Our target is the DUF4911 domain-containing protein from Desulfobulbaceae.

Target sequence: MVHDDLCEFCFRIRPERISLFRFILEGYDGLATLSTLDARKGYVKTLVPKSRVGEFLPLMASISALLKK

Starting nanobody, numbered sequentially along the chain: QVQLQESGGGSVQAGGSLTLSCAASGYKGRPYYSGWFRQAPGKENEGVAAINVSDGSTTYADSVKGRFTISRDNAKDTVYLRMNSLKPEDTAIYYCASVYQDEEEPVNDLYWGQGTQVTVSS

Predicted starting complex, target first:
């Protein structure tokens, strides 16, 4: 099992976009694991290896409009 | 609303140095992470550096390790990127990004700036 310390980032997104978000993240081999905290409110949690946070943040900046109102 | 303003970009010859600043203003939660990313013409965004605000730990892209240093002044809510030994391939628009923990909702808020141009000539 490859371990890196994990960082947690939680977001509120449009509920109907949760499956899109999961699909996008799965395209970035091992970048983040997504869990749904509240499907109705669109609260999601991502777990990101600490060493890859620098990769994760610009991705989130680039896709933010697709995921939010 | 948080606004992030990058500054410190410009033109420099190869081997030179620049320091970028990113000042945050407006209402925000507790700072969590800050980072820099860049986009060169015709390329995807590349993460450059990130810093965890609470413990000060940092990460860097392999292409900049040993040359760039990220740091943060918590009192000023300002993040810096000191760039030494600059190369032409460092030419890009540099953006800062910051993540805050919202104090009312169990979510983080991500903000990014408009970018500052860095040009390194040979």
């Amino acid at each position: 099992m490859v371990h890196d310390d994990l960082c947690e980032f939680c977001f509120r997104i449009r509920p109907e976009r949760i499956s899109l978000f999961r699909f996008i993240l799965e395209g970035y081999d091992g970048l983040a694991t997504l869990s749904t905290l509240d499907a109705r409110k669109g609260y999601v949690k991502t777990l990101v290896p600490k060493s890859r946070v620098g990769e994760f943040l610009p991705l989130m900046a680039s896709i933010s409009a697709l995921l939010k109102k | 609303q948080v606004q992030l303003q990058e500054s410190g970009g410009g033109s420099v010859q190869a081997g030179g140095s620049l320091t970028l600043s990113c000042a945050a203003s407006g209402y925000k939660g507790r700072p969590y992470y800050s980072g820099w990313f860049r986009q060169a013409p015709g390329k995807e965004n590349e993460g450059v550096a990130a810093i965890n605000v609470s413990d000060g730990s940092t990460t860097y892209a392999d292409s900049v390790k040993g040359r760039f240093t990220i740091s943060r002044d918590n009192a000023k809510d300002t993040v810096y990127l000191r760039m030494n030994s600059l190369k032409p391939e460092d030419t890009a628009i540099y953006y800062c990004a910051s993540v805050y923990q919202d104090e009312e909702e169990p979510v983080n808020d991500l903000y990014w700036g408009q970018g500052t141009q860095v040009t390194v000539s040979s």

Every structure and outcome here was predicted by computer, not measured in an assay.

## Variant 1: V99E

We began in the binder's CDR3 with V99E, replacing a valine that rested against the target's Phe9 and Leu57. Against the running best, our starting design, this variant lost heavily on predicted affinity. No reliable bound arrangement emerged, probably because burying a charge against two hydrophobic side chains is costly.

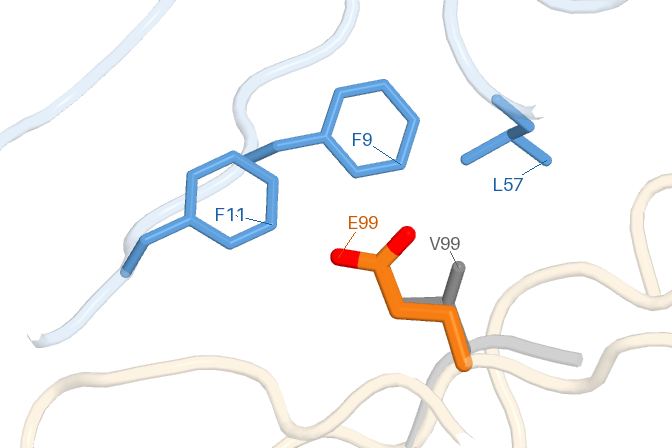
V99E, with the old side chain in gray, the new one in orange, and target Phe9, Phe11 and Leu57 in blue. Dashes in these pictures mark polar contacts in a single prediction; only those that persist from model to model count as bonds in the text.

## Variant 2: T59D

In CDR2, T59D replaced a threonine that leaned on target Ser51. On the matter of this swap, predicted binding was essentially unaffected, and we kept threonine. Aspartate only grazed target Lys50 and Ser51, while other contacts came and went. It formed no salt bridge with the lysine, which may be why the charge added nothing.

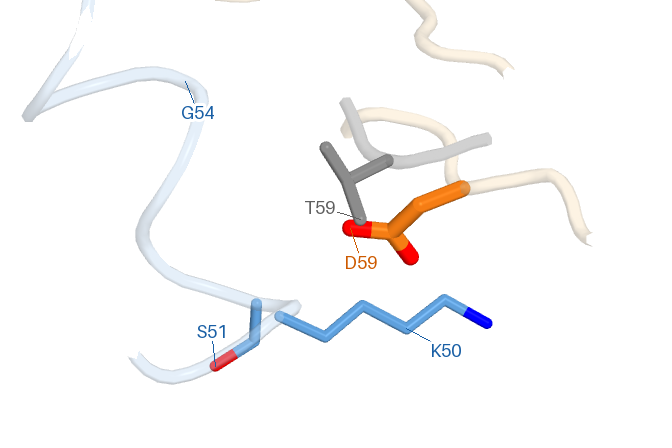
T59D beside target Lys50, Ser51 and Gly54.

## Variant 3: Y32K, A50T, P106F

Next came one swap in each CDR. The binder's Tyr32 had hydrogen-bonded to the backbone of target Glu8 and packed against Phe9, its Ala50 had brushed target Val53 and Gly54, and its Pro106 had rested on target Tyr43. The predicted binding verdict for the trio: much worse.

Lys32 kept the hydrogen bond but lost Phe9, Thr50 skimmed Gly54, and Phe106 left Tyr43 for a faint touch on target Cys10. Lost packing plausibly hurt, though this variant alone couldn't divide the blame.

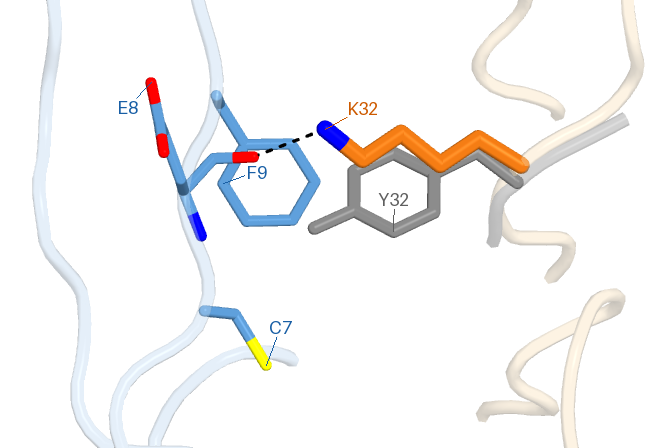
Y32K beside target Cys7, Glu8 and Phe9.

## Variant 4: Y32I

Y32I put a branched hydrocarbon in place of the CDR1 tyrosine that held target Glu8 and Phe9. Against the running best, the variant lost on modelled affinity. Ile32 made no lasting contact, and packing shifted elsewhere. Its side chain cannot hydrogen-bond and was probably too short to reach.

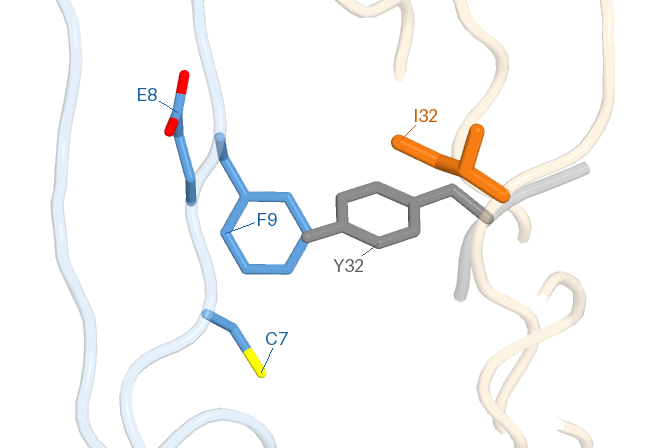
Y32I near target Cys7, Glu8 and Phe9.

## Variant 5: Y32K

Now take Y32K alone, at the same tyrosine beside target Glu8 and Phe9. On this swap, predicted binding suffered. Lysine bonded to the Glu8 backbone but didn't pack against Phe9, suggesting that the hydrogen bond alone was insufficient. The earlier triple had fallen further, so A50T, P106F or both had probably added harm.

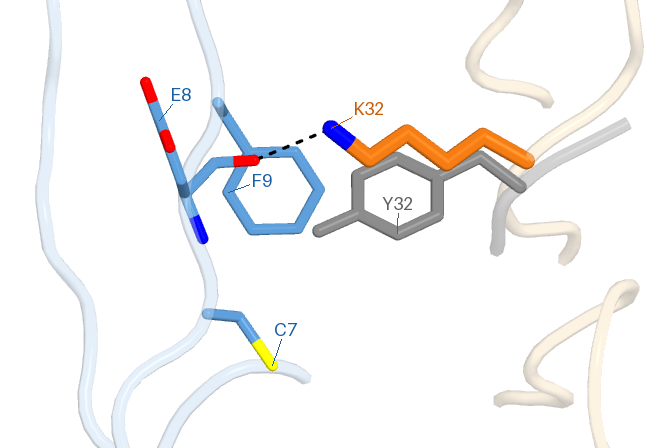
Y32K with target Cys7, Glu8 and Phe9.

## Variant 6: Y33K

One step along CDR1, Y33K replaced a ring nestled against target Cys7, Phe9 and Val53. The computed verdict on binding: sharply worsened. Lys33 found no stable partner. That nonpolar patch likely needed a broad surface to cover it, which a slender, charged chain couldn't supply.

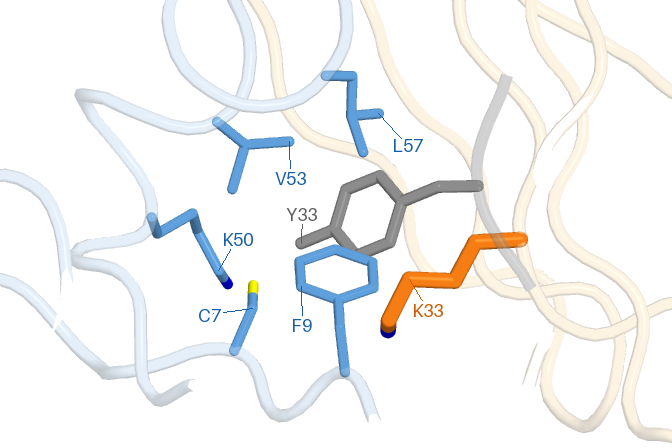
Y33K among target Cys7, Phe9, Lys50, Val53 and Leu57.

## Variant 7: E105L, N108V, L110N

These swaps all fell in CDR3. The binder's Glu105 had formed a salt bridge with target Arg12, and its Leu110 had lain against target Met60. Its Asn108 had hydrogen-bonded to the backbone of target Cys10 twice, through main chain and side chain. Against the running best, this variant lost badly on predicted affinity.

Leu105 and Asn110 made only glancing contacts. Val108 packed against target Phe9 and Phe11 but kept just the main-chain bond. Any of these losses could have contributed.

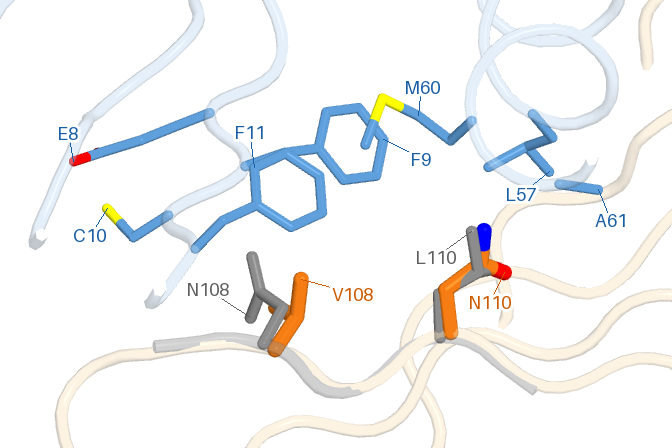
N108V and L110N with target residues including Phe9, Cys10, Phe11 and Met60.

## Variant 8: Y32W

Y32W enlarged the CDR1 ring that bonded to target Glu8 and leaned on Phe9. As for binding, the prediction was that it suffered. Tryptophan packed against both residues but gave up the hydrogen bond, so packing alone seemed insufficient too.

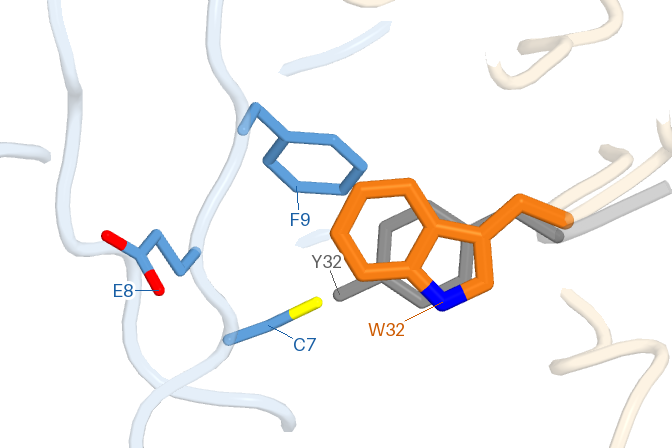
Y32W beside target Cys7, Glu8 and Phe9.

## Variant 9: Y32M

Y32M brought a flexible, nonpolar chain to the spot where tyrosine met target Glu8 and Phe9. The modelled binding verdict: worsened. Methionine merely brushed Glu8, apparently doing neither of tyrosine's jobs.

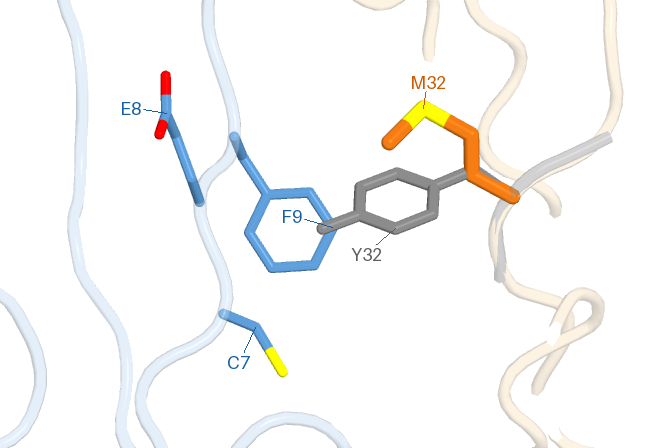
Y32M near target Cys7, Glu8 and Phe9.

## Variant 10: D55N, V99T, L110P

Here the binder's Asp55, in CDR2, had formed a salt bridge with target Lys50. In CDR3, its Val99 had touched target Phe9 and Leu57, and its Leu110 target Met60. On the matter of these swaps, predicted binding suffered severely.

The binder couldn't be placed with confidence, leaving no contacts to explain why. Removing a charge, adding a hydroxyl at a hydrophobic site and constraining the backbone with proline were all possible causes.

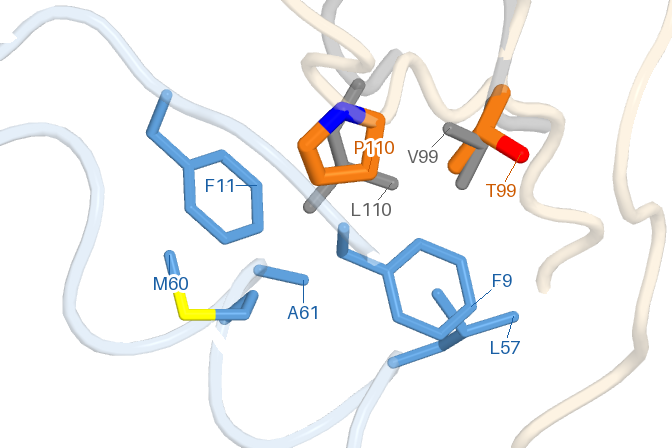
L110P and V99T with target Phe9, Phe11, Leu57, Met60 and Ala61.

## Variant 11: Y32R

Y32R put arginine where tyrosine engaged target Glu8 and Phe9. Against the running best, the variant roughly tied on predicted affinity, so the starting design stayed. Arg32 preserved both the hydrogen bond and the packing, and binder Leu110 picked up target Ala61. Doing both jobs seemed to matter more than having an aromatic ring.

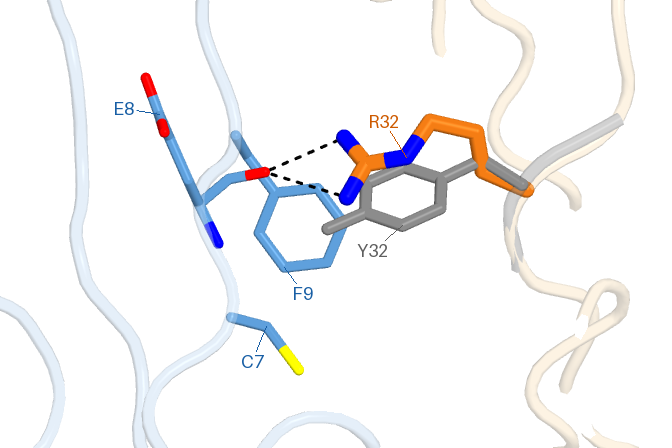
Y32R with target Cys7, Glu8 and Phe9.

## Variant 12: N108L

Back in CDR3, N108L replaced the asparagine that bonded twice to the backbone of target Cys10. The predicted verdict on binding: worsened. Leucine kept the main-chain bond and added packing against target Phe9 and Phe11, but that apparently didn't repay the lost side-chain bond.

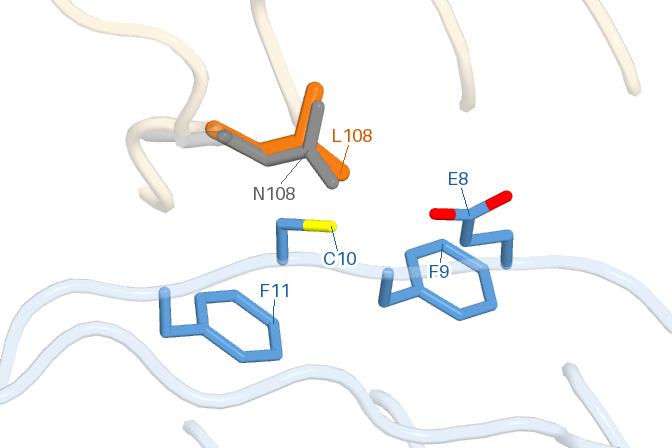
N108L beside target Glu8, Phe9, Cys10 and Phe11.

## Variant 13: N108D

N108D exchanged that same partner of target Cys10 for an acid of similar shape. Against the running best, the variant won on predicted affinity, and we carried it forward.

Asp108 kept both hydrogen bonds and packed against Cys10, although binder Val107 lost target Phe11. A carboxylate may accept a backbone hydrogen bond more strongly than an amide does.

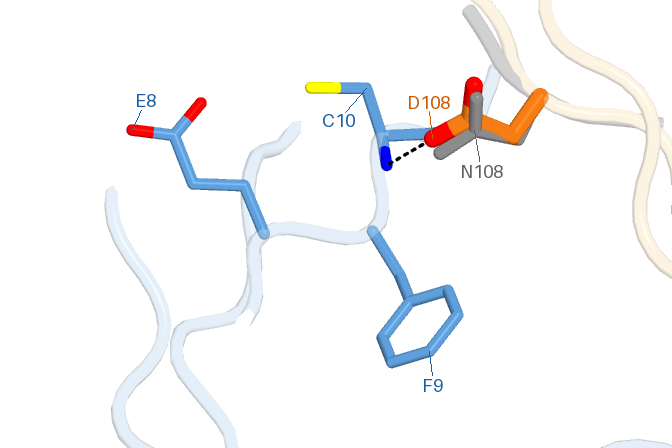
N108D beside target Glu8, Phe9 and Cys10.

## Variant 14: V99D

On that new background, V99D replaced the CDR3 valine lying against target Phe9 and Leu57. With this swap, computed binding suffered greatly. As with glutamate, no dependable complex emerged, again suggesting that this hydrophobic site couldn't accommodate an acid.

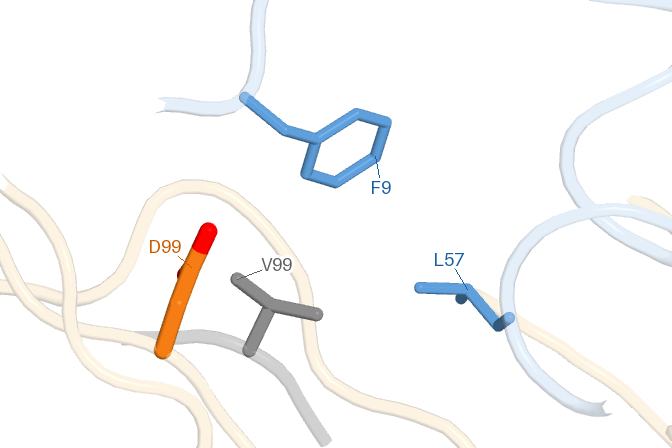
V99D near target Phe9 and Leu57.

## Variant 15: Y33W

Y33W enlarged the CDR1 ring that covered target Cys7, Phe9 and Val53. The predicted binding verdict: improved, so Trp33 joined Asp108 in the running best.

Tryptophan kept those partners and reached target Lys50. Elsewhere, binder Ala50 met target Val53, binder Thr59 bonded to the backbone of target Ser51, and binder Val107 regained target Phe11. The broader ring probably filled the patch better and helped seat neighboring CDR2.

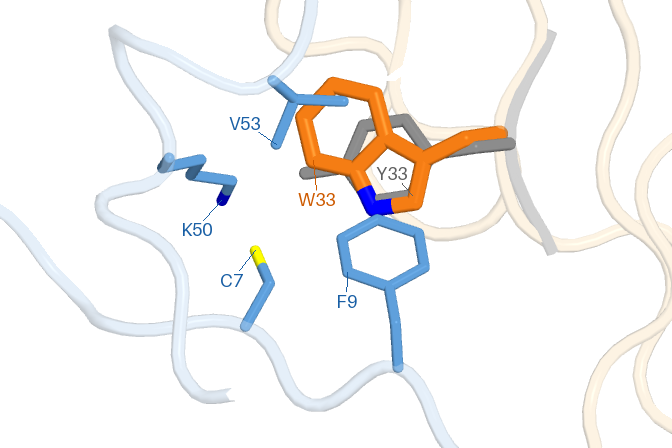
Y33W among target Cys7, Phe9, Lys50 and Val53.

## Variant 16: Y32R, V99I, P106G

These swaps spanned CDR1 and CDR3. The binder's Tyr32 had held target Glu8 and Phe9, its Val99 target Phe9 and Leu57, and its Pro106 target Tyr43. Against the running best, this variant won on modelled affinity, and all three swaps were kept.

Arg32 and Ile99 preserved their predecessors' contacts, while Gly106 only skimmed target Cys10. Binder Ala97 gained target Leu57, and binder Asp108 gained target Phe9 and Phe11. Perhaps isoleucine's bulk and glycine's flexibility let CDR3 settle more snugly, but we couldn't credit any one swap.

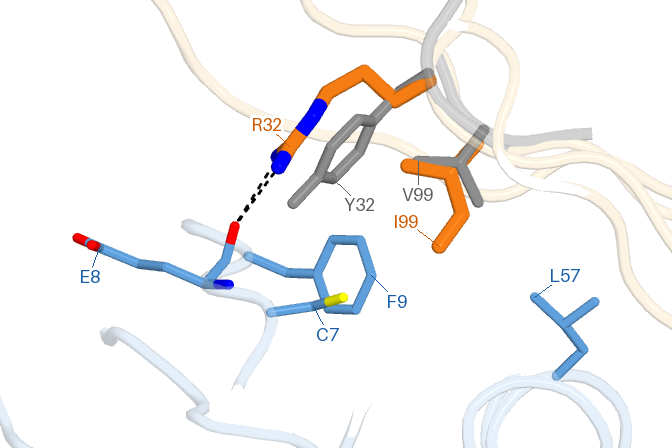
Y32R and V99I with target Cys7, Glu8, Phe9 and Leu57.

## Variant 17: I99T, E105K, V107I

Within CDR3, Ile99 had rested on target Phe9 and Leu57, and Val107 on target Phe11 and Arg12. Binder Glu105 by now only grazed target Arg12 and Tyr43. On the matter of this trio, predicted binding suffered badly.

Thr99 kept Phe9 but lost Leu57, Lys105 just brushed Tyr43, and Ile107 touched target Cys10, Phe11 and Tyr43. The binder's Arg32 also lost Phe9, and its Ala97 lost Leu57. A loosened hydrophobic center was a plausible cause, as was a positive charge near Arg12, but neither was tested alone.

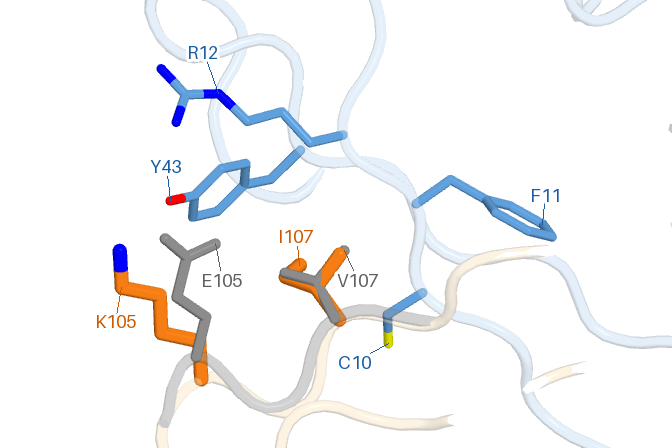
V107I and E105K with target Cys10, Phe11, Arg12 and Tyr43.

## Variant 18: E105M

E105M replaced the CDR3 glutamate that lightly touched target Arg12 and Tyr43. The computed binding verdict: about steady, and glutamate stayed. Methionine only grazed Tyr43. With the original salt bridge already gone, there was probably little to lose.

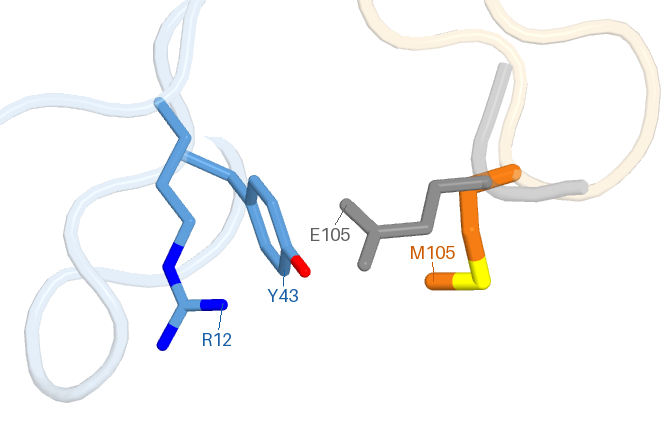
E105M near target Arg12 and Tyr43.

## The final design and its lessons

The overall best was variant 16, carrying Y32R, Y33W, V99I, P106G and N108D. It was predicted to bind far better than the start, with a confidently modelled interface.

Final sequence: QVQLQESGGGSVQAGGSLTLSCAASGYKGRPRWSGWFRQAPGKENEGVAAINVSDGSTTYADSVKGRFTISRDNAKDTVYLRMNSLKPEDTAIYYCASIYQDEEEGVDDLYWGQGTQVTVSS

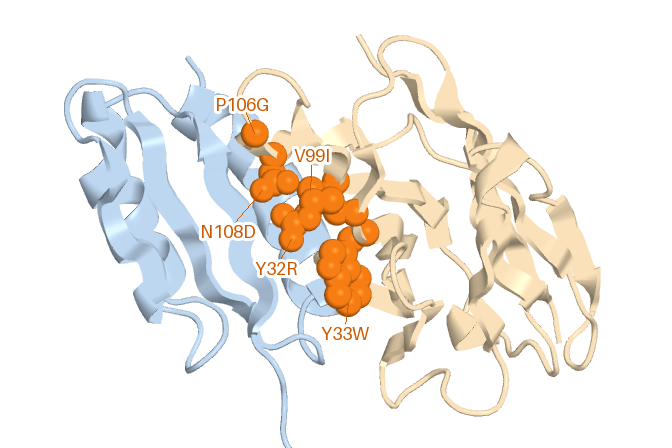
The whole final complex, with the target in pale blue, the binder in pale orange, and side chains that differ from the start as orange spheres.

So what did this target want? The predictions favored hydrophobic cover around its Phe9, Val53 and Leu57: a broad aromatic at binder position 33, preferably tryptophan, and valine or isoleucine at 99. They also favored side chains that bonded to its backbone. At binder position 108, aspartate served target Cys10 best. At 32, tyrosine or arginine could bond to target Glu8 while packing against Phe9.

Around that center, the binder's Phe37, Leu110 and Trp112 lay against the target's helix, and its Val107 against target Phe11 and Arg12. Its Asp55 and Asp109 formed salt bridges with target Lys50 and Lys68, respectively. None of these was tested alone, while binder positions 59 and 105 each tolerated a single swap.

The predictions argued against acids at binder position 99, lysine at 33, and trading the side-chain hydrogen bonds at 32 or 108 for extra hydrophobic packing.